The target is a bacterial nucleotide binding methyltransferase.

Target sequence: MHHFLKANGTFIFSIEHPVFTAEGSQDFIYDEDGNIISFPVDHYFDSGKRTVHFLGQDMTKYHRTITQYFESLRQNGFRVDQLKEPTPGEEMQDIPGMRDEFRRPMMLIFSATNIK

Starting minibinder sequence: MKFPPLVAISKNGKVAVGHIEPTEENFSDLIERAKEEAKKEKKTVAPSFEEYEKEMKKLGWNLR

Predicted starting complex, target first:
Amino acid sequence: MHHFLKANGTFIFSIEHPVFTAEGSQDFIYDEDGNIISFPVDHYFDSGKRTVHFLGQDMTKYHRTITQYFESLRQNGFRVDQLKEPTPGEEMQDIPGMRDEFRRPMMLIFSATNIK
Amino acid sequence: MKFPPLVAISKNGKVAVGHIEPTEENFSDLIERAKEEAKKEKKTVAPSFEEYEKEMKKLGWNLR
């Protein structure tokens, strides 16, 4: 029989989306005219260290799969209630480049309840 | 391009909102760090996911 759970609170947080972090460069692939061809997803199940080049600097980030985030939360006493992927609202879509956010998810939002 | 910026974790544990940067190999350490950063930021914590969604819309983001 499942015990009734006591909630201590709700944890809502965002991470960089595993689709966004997987390949490592975090860049689109462009054609010769500067149009977006695609966003690469590669090495997705090879979780771990990534080196990201940003503004001429190397930054270390860690790639994790969706399962790794989900199971870590469960093992730490959370029940995952919601997953959300933000996209620009209509008012933001006129900003140059903002429509490109529909080509891949950049962020993943969890809503989880502490059940321990 | 800016990430959704909302960061907060309620001290009373009712609602916590934050962004967890993927800078550490151990995710549990990232959760603790996010909790500490939320305490420092003193942001208003939305009491429900519906209220969080309203705040994200004000910042220009639809949650799908």
């Amino acid at each position: 029989m499942h015990h009734f759970l006591k909630a201590n609170g709700t944890f809502i947080f965002s991470i960089e989306h595993p689709v966004f972090t997987a390949e490592g460069s975090q860049d689109f692939i462009y054609d010769e005219d500067g149009n977006i061809i695609s966003f690469p997803v590669d090495h997705y199940f090879d979780s771990g260290k990534r080196t990201v080049h940003f503004l001429g600097q190397d930054m270390t980030k860690y790639h994790r799969t969706i399962t790794q985030y989900f199971e870590s939360l469960r093992q730490n006493g959370f029940r995952v209630d919601q997953l959300k992927e933000p996209t620009p609202g209509e008012e933001m879509q006129d900003i140059p480049g903002m429509r490109d956010e529909f080509r891949r998810p950049m962020m993943l939002i969890f809503s989880a309840t502490n059940i321990k | 391009m800016k990430f959704p910026p909302l960061v907060a974790i309620s001290k009373n544990g009712k609602v916590a909102v934050g962004h967890i940067e993927p800078t550490e190999e151990n995710f549990s350490d990232l959760i603790e760090r996010a909790k500490e950063e939320a305490k420092k930021e003193k942001k208003t914590v939305a009491p429900s996911f519906e209220e969080y969604e309203k705040e994200m819309k004000k910042l220009g983001w639809n949650l799908r």

All structures and binding outcomes described here are predictions from a computer model, with nothing measured in the laboratory.

Trial 1 makes the binder substitutions E41S and N62D, and the pair is predicted to be neutral. Position 41, in the first helix, has no steady contact with the target as either glutamate or serine. Position 62, in the second strand, forms a backbone hydrogen bond with target T87, which aspartate makes just as asparagine does. The starting design stays.

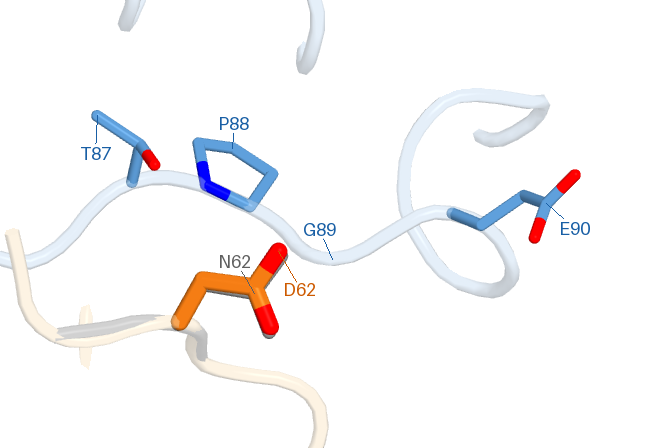
Binder N62D beside target T87, P88 and G89, with the old side chain in gray, the new one in orange and target residues in blue. Dashes in these pictures mark polar contacts in a single prediction; the description keeps to bonds found in a majority of the models.

Trial 2 pairs N62D with R64N, leaving predicted binding essentially unchanged. The binder's last residue keeps its backbone pairing with target E85, and the asparagine adds hydrogen bonds to that residue's backbone and to target T87. Extra hydrogen bonds need not pay, perhaps because polar groups at a chain end are already well satisfied by water. Neither substitution is kept.

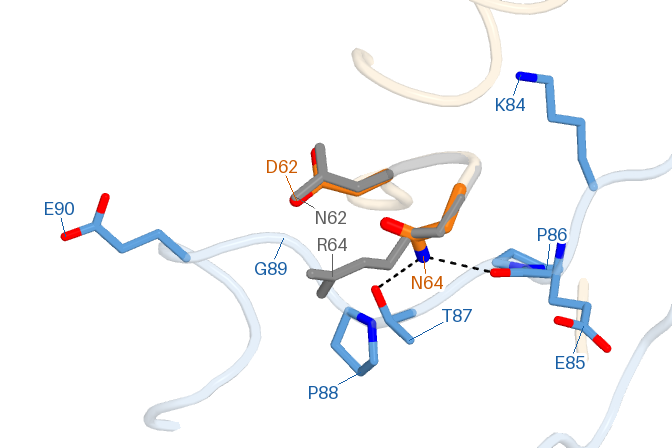
Binder R64N and N62D along the target stretch from K84 to E90.

Trial 3 combines G13N, V15A and L63K, and is computed to be strongly unfavorable. Binder G13 and V15 only graze the target, whereas L63, in the second strand, rests against target K84, P86 and I109. A lysine there would bring positive charge to a largely nonpolar patch beside another lysine. That is a plausible cause, but the variant cannot be placed reliably on the target, and the three effects cannot be separated.

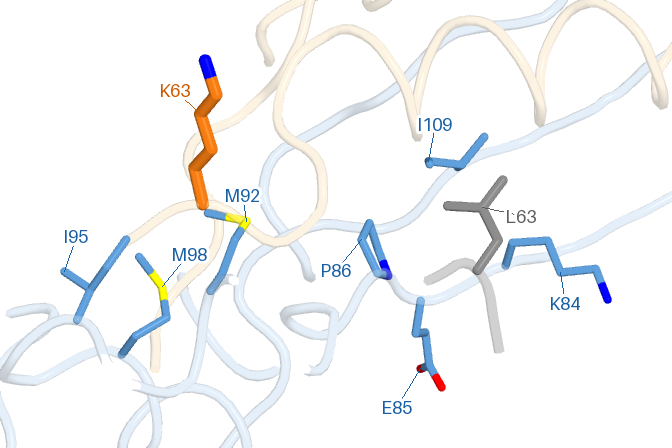
Binder L63K, overlaid on the earlier design's pose, near target K84, P86 and I109.

Trial 4 tries S28H, L63V and R64Y, with a large predicted loss. Beforehand, binder S28 hydrogen bonds to target N76, while L63 and R64 hold the binder's end against target K84 to P86. The model finds no dependable arrangement for the variant, so its contacts are unknown. Valine may be too short to replace leucine, though the other substitutions could also contribute.

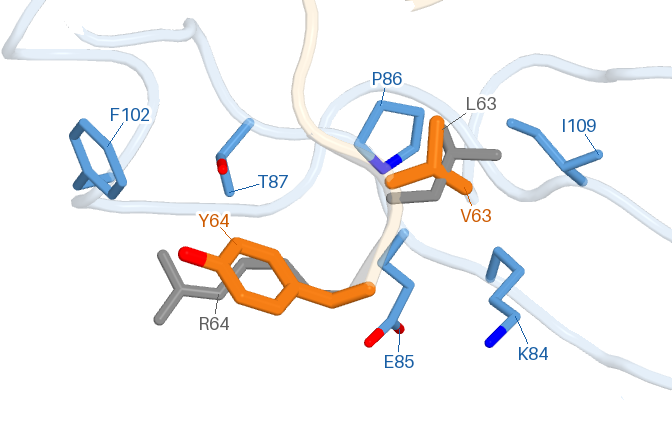
Binder L63V and R64Y with target K84, E85, P86, F102 and I109.

Trial 5 introduces I9F and K35M, and predicted binding is greatly improved. In a binder loop, I9 only brushes target F11, but F9 lies against target F4. In the first helix, K35 has no steady partner, while M35 nestles among target L5, F11 and F78. Both new side chains appear to bury nonpolar surface on one patch, so neither can take sole credit. Nearby, binder N12 and G13 gain backbone hydrogen bonds to target K6. This becomes the best design so far.

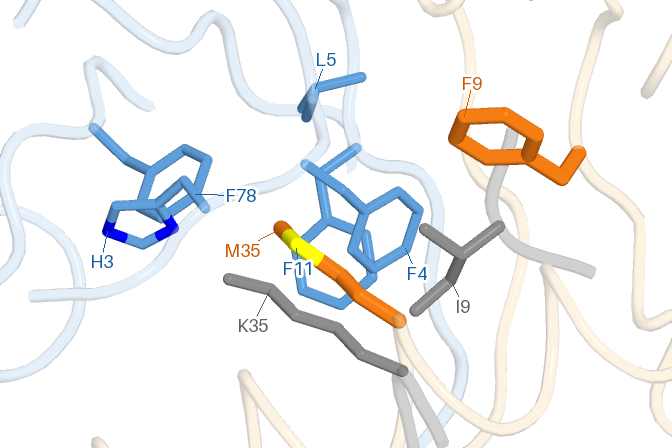
Binder K35M and I9F with target F4, L5, F11 and F78.

Trial 6 applies E24M, M35E and L63F to that design, a set predicted to be very harmful. Binder position 24 trades a salt bridge with target K49 and contact with target Y62 for a backbone hydrogen bond to target R64. At position 35, glutamate gives up methionine's nonpolar packing, and binder F9 loses target F4 as well. A charge probably suits this greasy patch poorly, consistent with the earlier lysine's lack of contact. Binder F63 keeps leucine's partners, so its role is unclear.

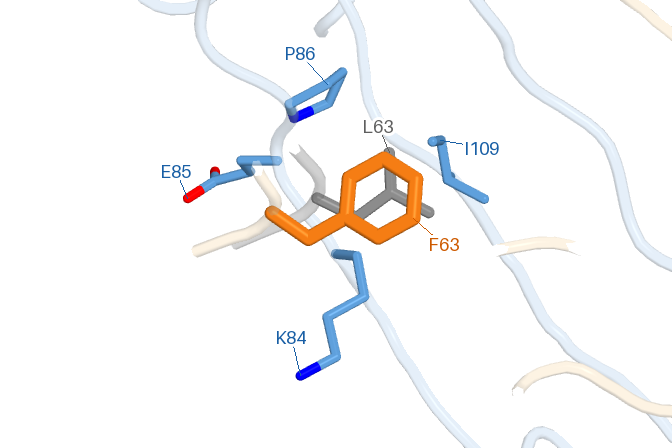
Binder L63F beside target K84, P86 and I109.

Trial 7 makes G18L and P22E, and predicted binding is sharply reduced. Binder G18, in the first strand, forms backbone hydrogen bonds with target I12 and S14. Leucine reaches target F11 but loses the bond to I12, suggesting that its bulk disturbs the strand pairing. In the following loop, binder E22 touches target I15 and Y62, but lacks proline's backbone bond to Y62 and its packing against target E16 and K61.

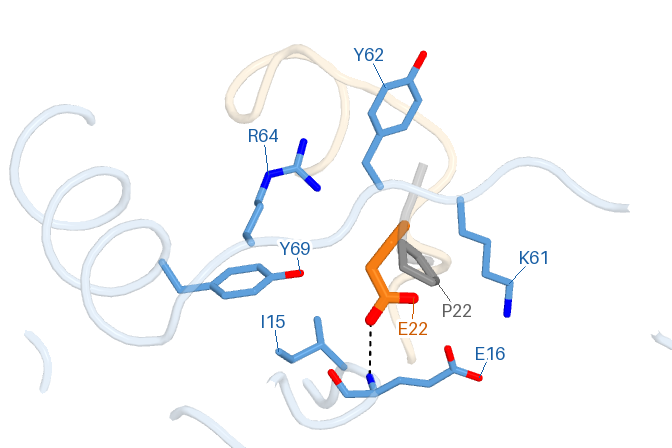
Binder P22E among target I15, E16, K61 and Y62.

Trial 8 brings together T23V, L59H and L63F, which are predicted to be strongly deleterious. Binder position 23 loses its backbone hydrogen bond to target R64, and the neighboring E24 loses its salt bridge with target K49, although the loop gains other contacts. Position 59 only skims target M92 before and after, and F63 again meets the same residues as leucine. A shifted loop or a poorly fitting ring could be responsible; the contacts do not settle which.

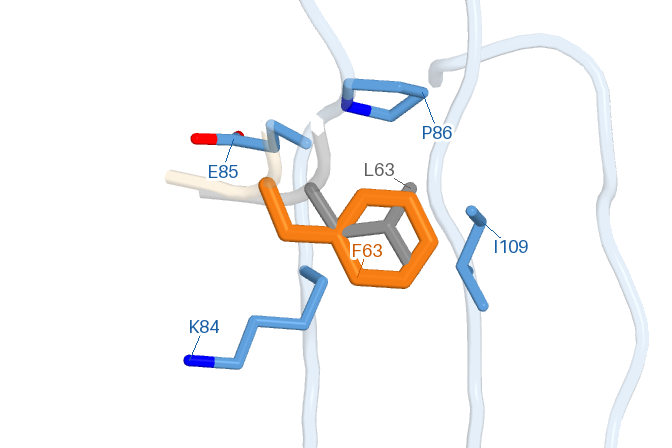
Binder L63F with target K84, E85, P86 and I109.

Trial 9 tests F49D with L63V, and the result is a large predicted loss. Binder F49, in the second helix, covers target I12, Q82, K84 and S111, next to the surface under L63. Aspartate replaces that broad ring with a small charged group while valine shortens the leucine, so adjoining areas of packing may weaken together. The modelled placement is too uncertain to check this.

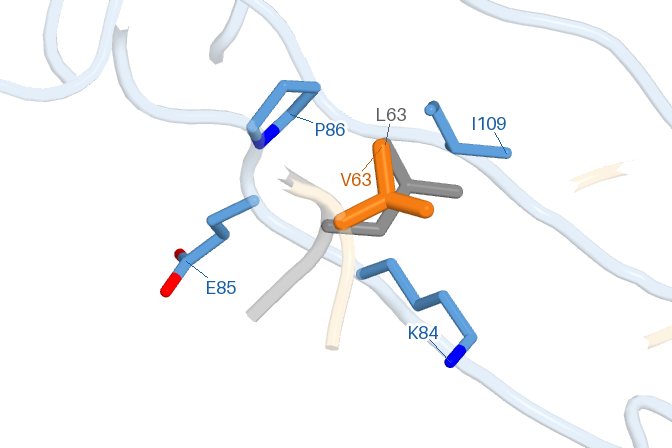
Binder L63V near target K84, P86 and I109.

Trial 10 makes F3M, I31V and W61V, together computed to be highly unfavorable. Binder position 3 keeps target P86 but loses M107, and position 31 keeps target F11 but loses N76 and F78. Binder W61 spans target P86, T87, P88, M92 and M98, of which valine reaches only P86. All three replacements are hydrophobic, which suggests that size and reach matter too.

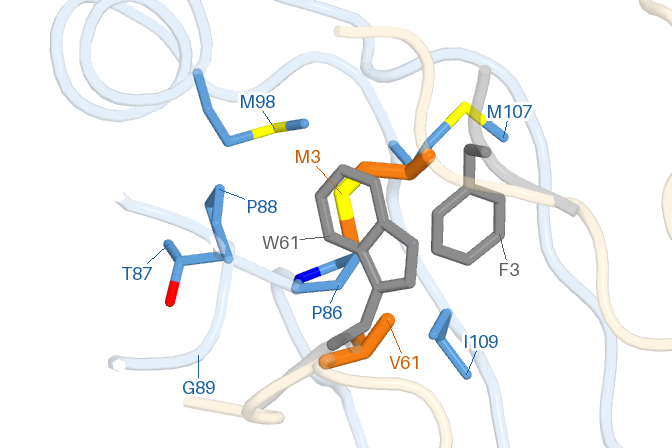
Binder W61V and F3M with target P86, P88, M98 and M107.

Trial 11 introduces P5F, G18A and L30D, and the combination is predicted to be beneficial. Binder P5 scarcely meets the target, whereas F5 lies against target M107. A18 preserves both backbone bonds, to target I12 and S14, so a methyl group seems to fit. D30 turns a glancing contact with target R64 into a salt bridge, and binder E21 gains another with target K61. No one substitution is shown to be responsible, and all three enter the best design so far.

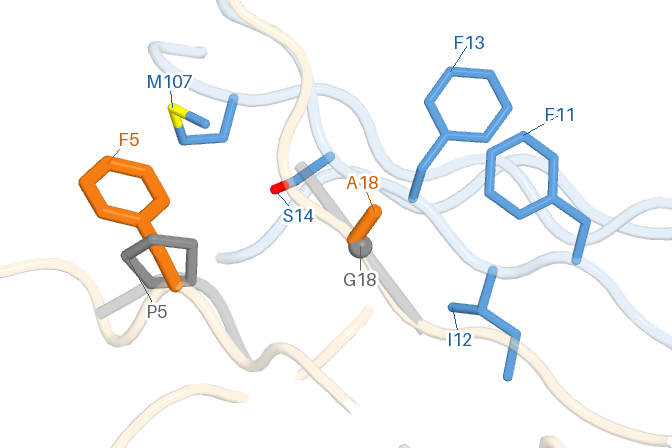
Binder G18A and P5F with target F11 to S14 and M107.

Trial 12 tries N12Y and R64Y, and predicted binding is reduced. Binder position 12 loses its backbone hydrogen bond to target K6, possibly because tyrosine adopts the loop's shape less readily than asparagine. At the binder's end, Y64 keeps the backbone pairing with target E85 but drops the hydrogen bond that arginine makes to target T87 in this design. Neither ring finds new packing in return.

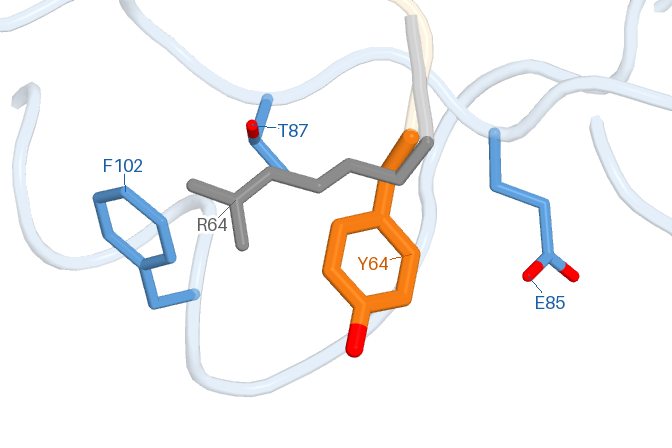
Binder R64Y beside target E85, T87 and F102.

Trial 13 makes F5D and P22D, a pair predicted to be harmless. Binder position 5 loses its contact with target M107. Meanwhile D22 keeps proline's packing against target Y69, and adds a hydrogen bond to it, a salt bridge with target R64 and a backbone bond with target Y62. A loss and a gain may cancel, or both may be minor. The substitutions are not carried forward.

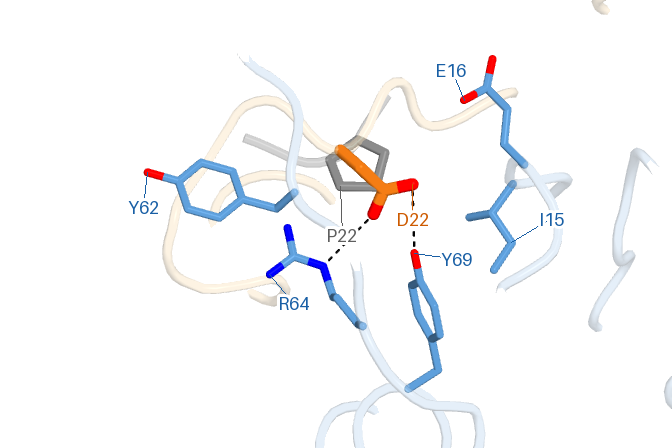
Binder P22D among target Y62, R64 and Y69.

Trial 14 combines E37K and E41S, giving a predicted gain. Both positions lie in the binder's first helix, and neither has a steady target contact before or after, so direct contacts do not explain the result. Elsewhere, binder I20 and P22 gain packing against target I15 while H19 loses it. Removing two negative charges and adding a positive one might act through the helix or through overall charge. E41S was also part of the neutral first trial, but that does not isolate E37K. Both join the best design so far.

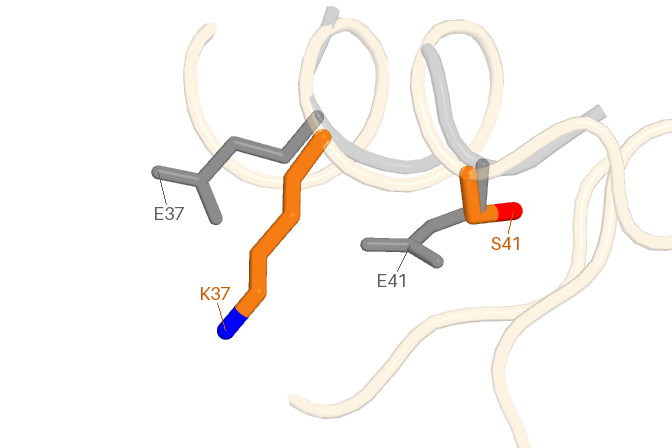
Binder E37K and E41S, with no target residue close enough to be drawn.

Trial 15 tests V15P and L63V, which are computed to be very unfavorable. Binder V15 hardly touches the target, but with proline there the preceding residues, N12, G13 and K14, lose their backbone hydrogen bonds to target K6 and T10. Proline restricts the backbone and has no amide hydrogen, so it may distort the start of the strand. Binder V63 also loses target P86 while keeping K84 and I109, offering a second possible cause.

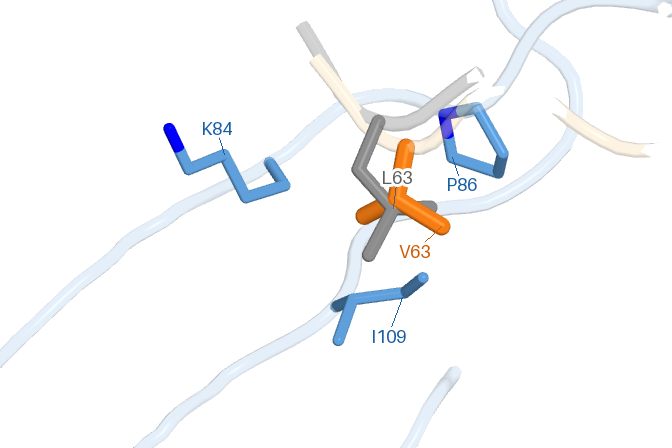
Binder L63V with target K84, P86 and I109.

Trial 16 makes A18L and E25D, and predicted binding falls steeply. Binder L18 again reaches target F11, this time with both backbone bonds intact, so a broken strand bond cannot explain both leucine results. The shorter D25 keeps its backbone bond to target R64 but loses target Y62, and binder E21 loses its salt bridge with target K61. In both leucine trials the following loop sheds contacts, which could reflect crowding at position 18, though each also changes that loop directly.

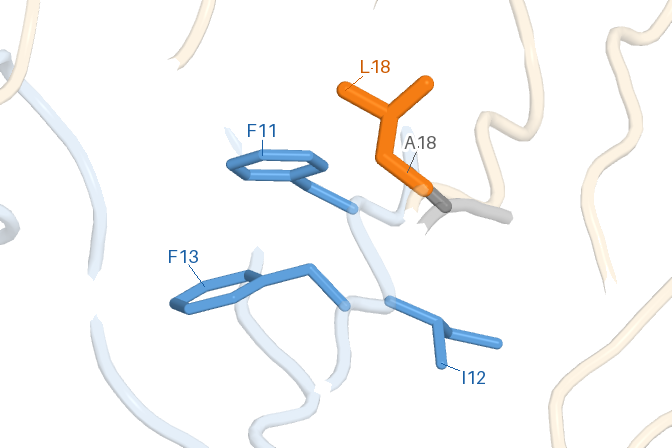
Binder A18L beside target F11, I12 and F13.

Trial 17 introduces S28K, D30S and E36T in the first helix, and is predicted to be neutral. Binder K28 settles against target M1 and N76, which serine only grazes, and T36 touches target F4 as glutamate does. S30 has no steady contact, but D30 by now only brushes target R64, suggesting that its earlier salt bridge is dispensable. None of the three is kept.

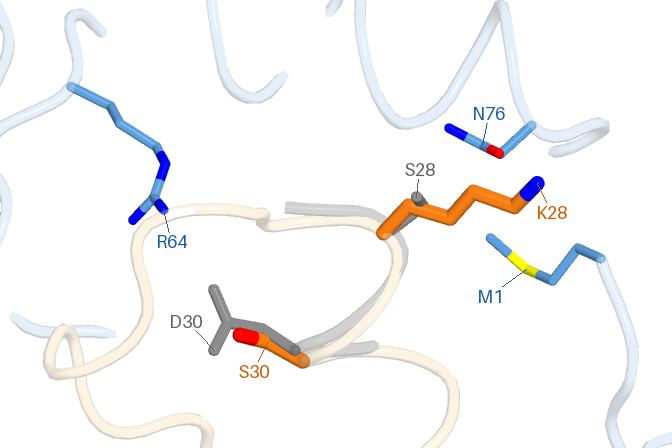
Binder S28K and D30S with target M1, R64 and N76.

The best design overall comes from trial 14. It carries P5F, I9F, G18A, L30D, K35M, E37K and E41S, and its predicted binding is much improved over the start, with a confidently modelled interface.

Final sequence: MKFPFLVAFSKNGKVAVAHIEPTEENFSDDIERAMEKAKKSKKTVAPSFEEYEKEMKKLGWNLR

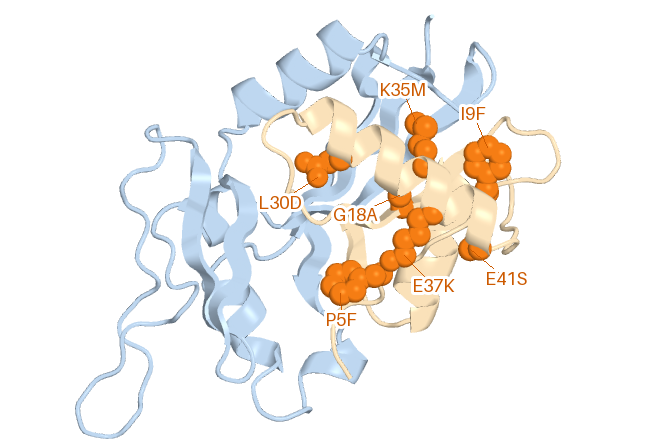
The whole final complex, with the target in pale blue, the binder in pale orange and side chains that differ from the start as orange spheres.

The predictions favor a binder that pairs its backbone with two stretches of this target: binder residues 14 to 20 with target T10 to S14, and binder residues 60 to 64 with target E85 to G89. Nonpolar side chains surround those pairings. Binder F9, I31 and M35 cover the patch formed by target F4, L5, F11 and F78, while binder I20 and F27 meet target F13 and I15. Binder F49 and Y52 lie over target I12, and F3 reaches target P86 and M107. Around target P86, the favored side chains are a large aromatic at binder position 61 and leucine at 63. Every variant that replaces this leucine fares far worse in prediction, though always alongside other substitutions.

With the same caution about combined changes, the predictions favor glycine or alanine at binder position 18, and disfavor proline at 15, charge at 35 or 49, smaller side chains at 3, 31 and 61, and tyrosine at 12 and 64. Polar side chains are tolerated at binder positions 28, 30, 36 and 62, and replacing the glutamates at 37 and 41 with lysine and serine is predicted to help even without direct contact.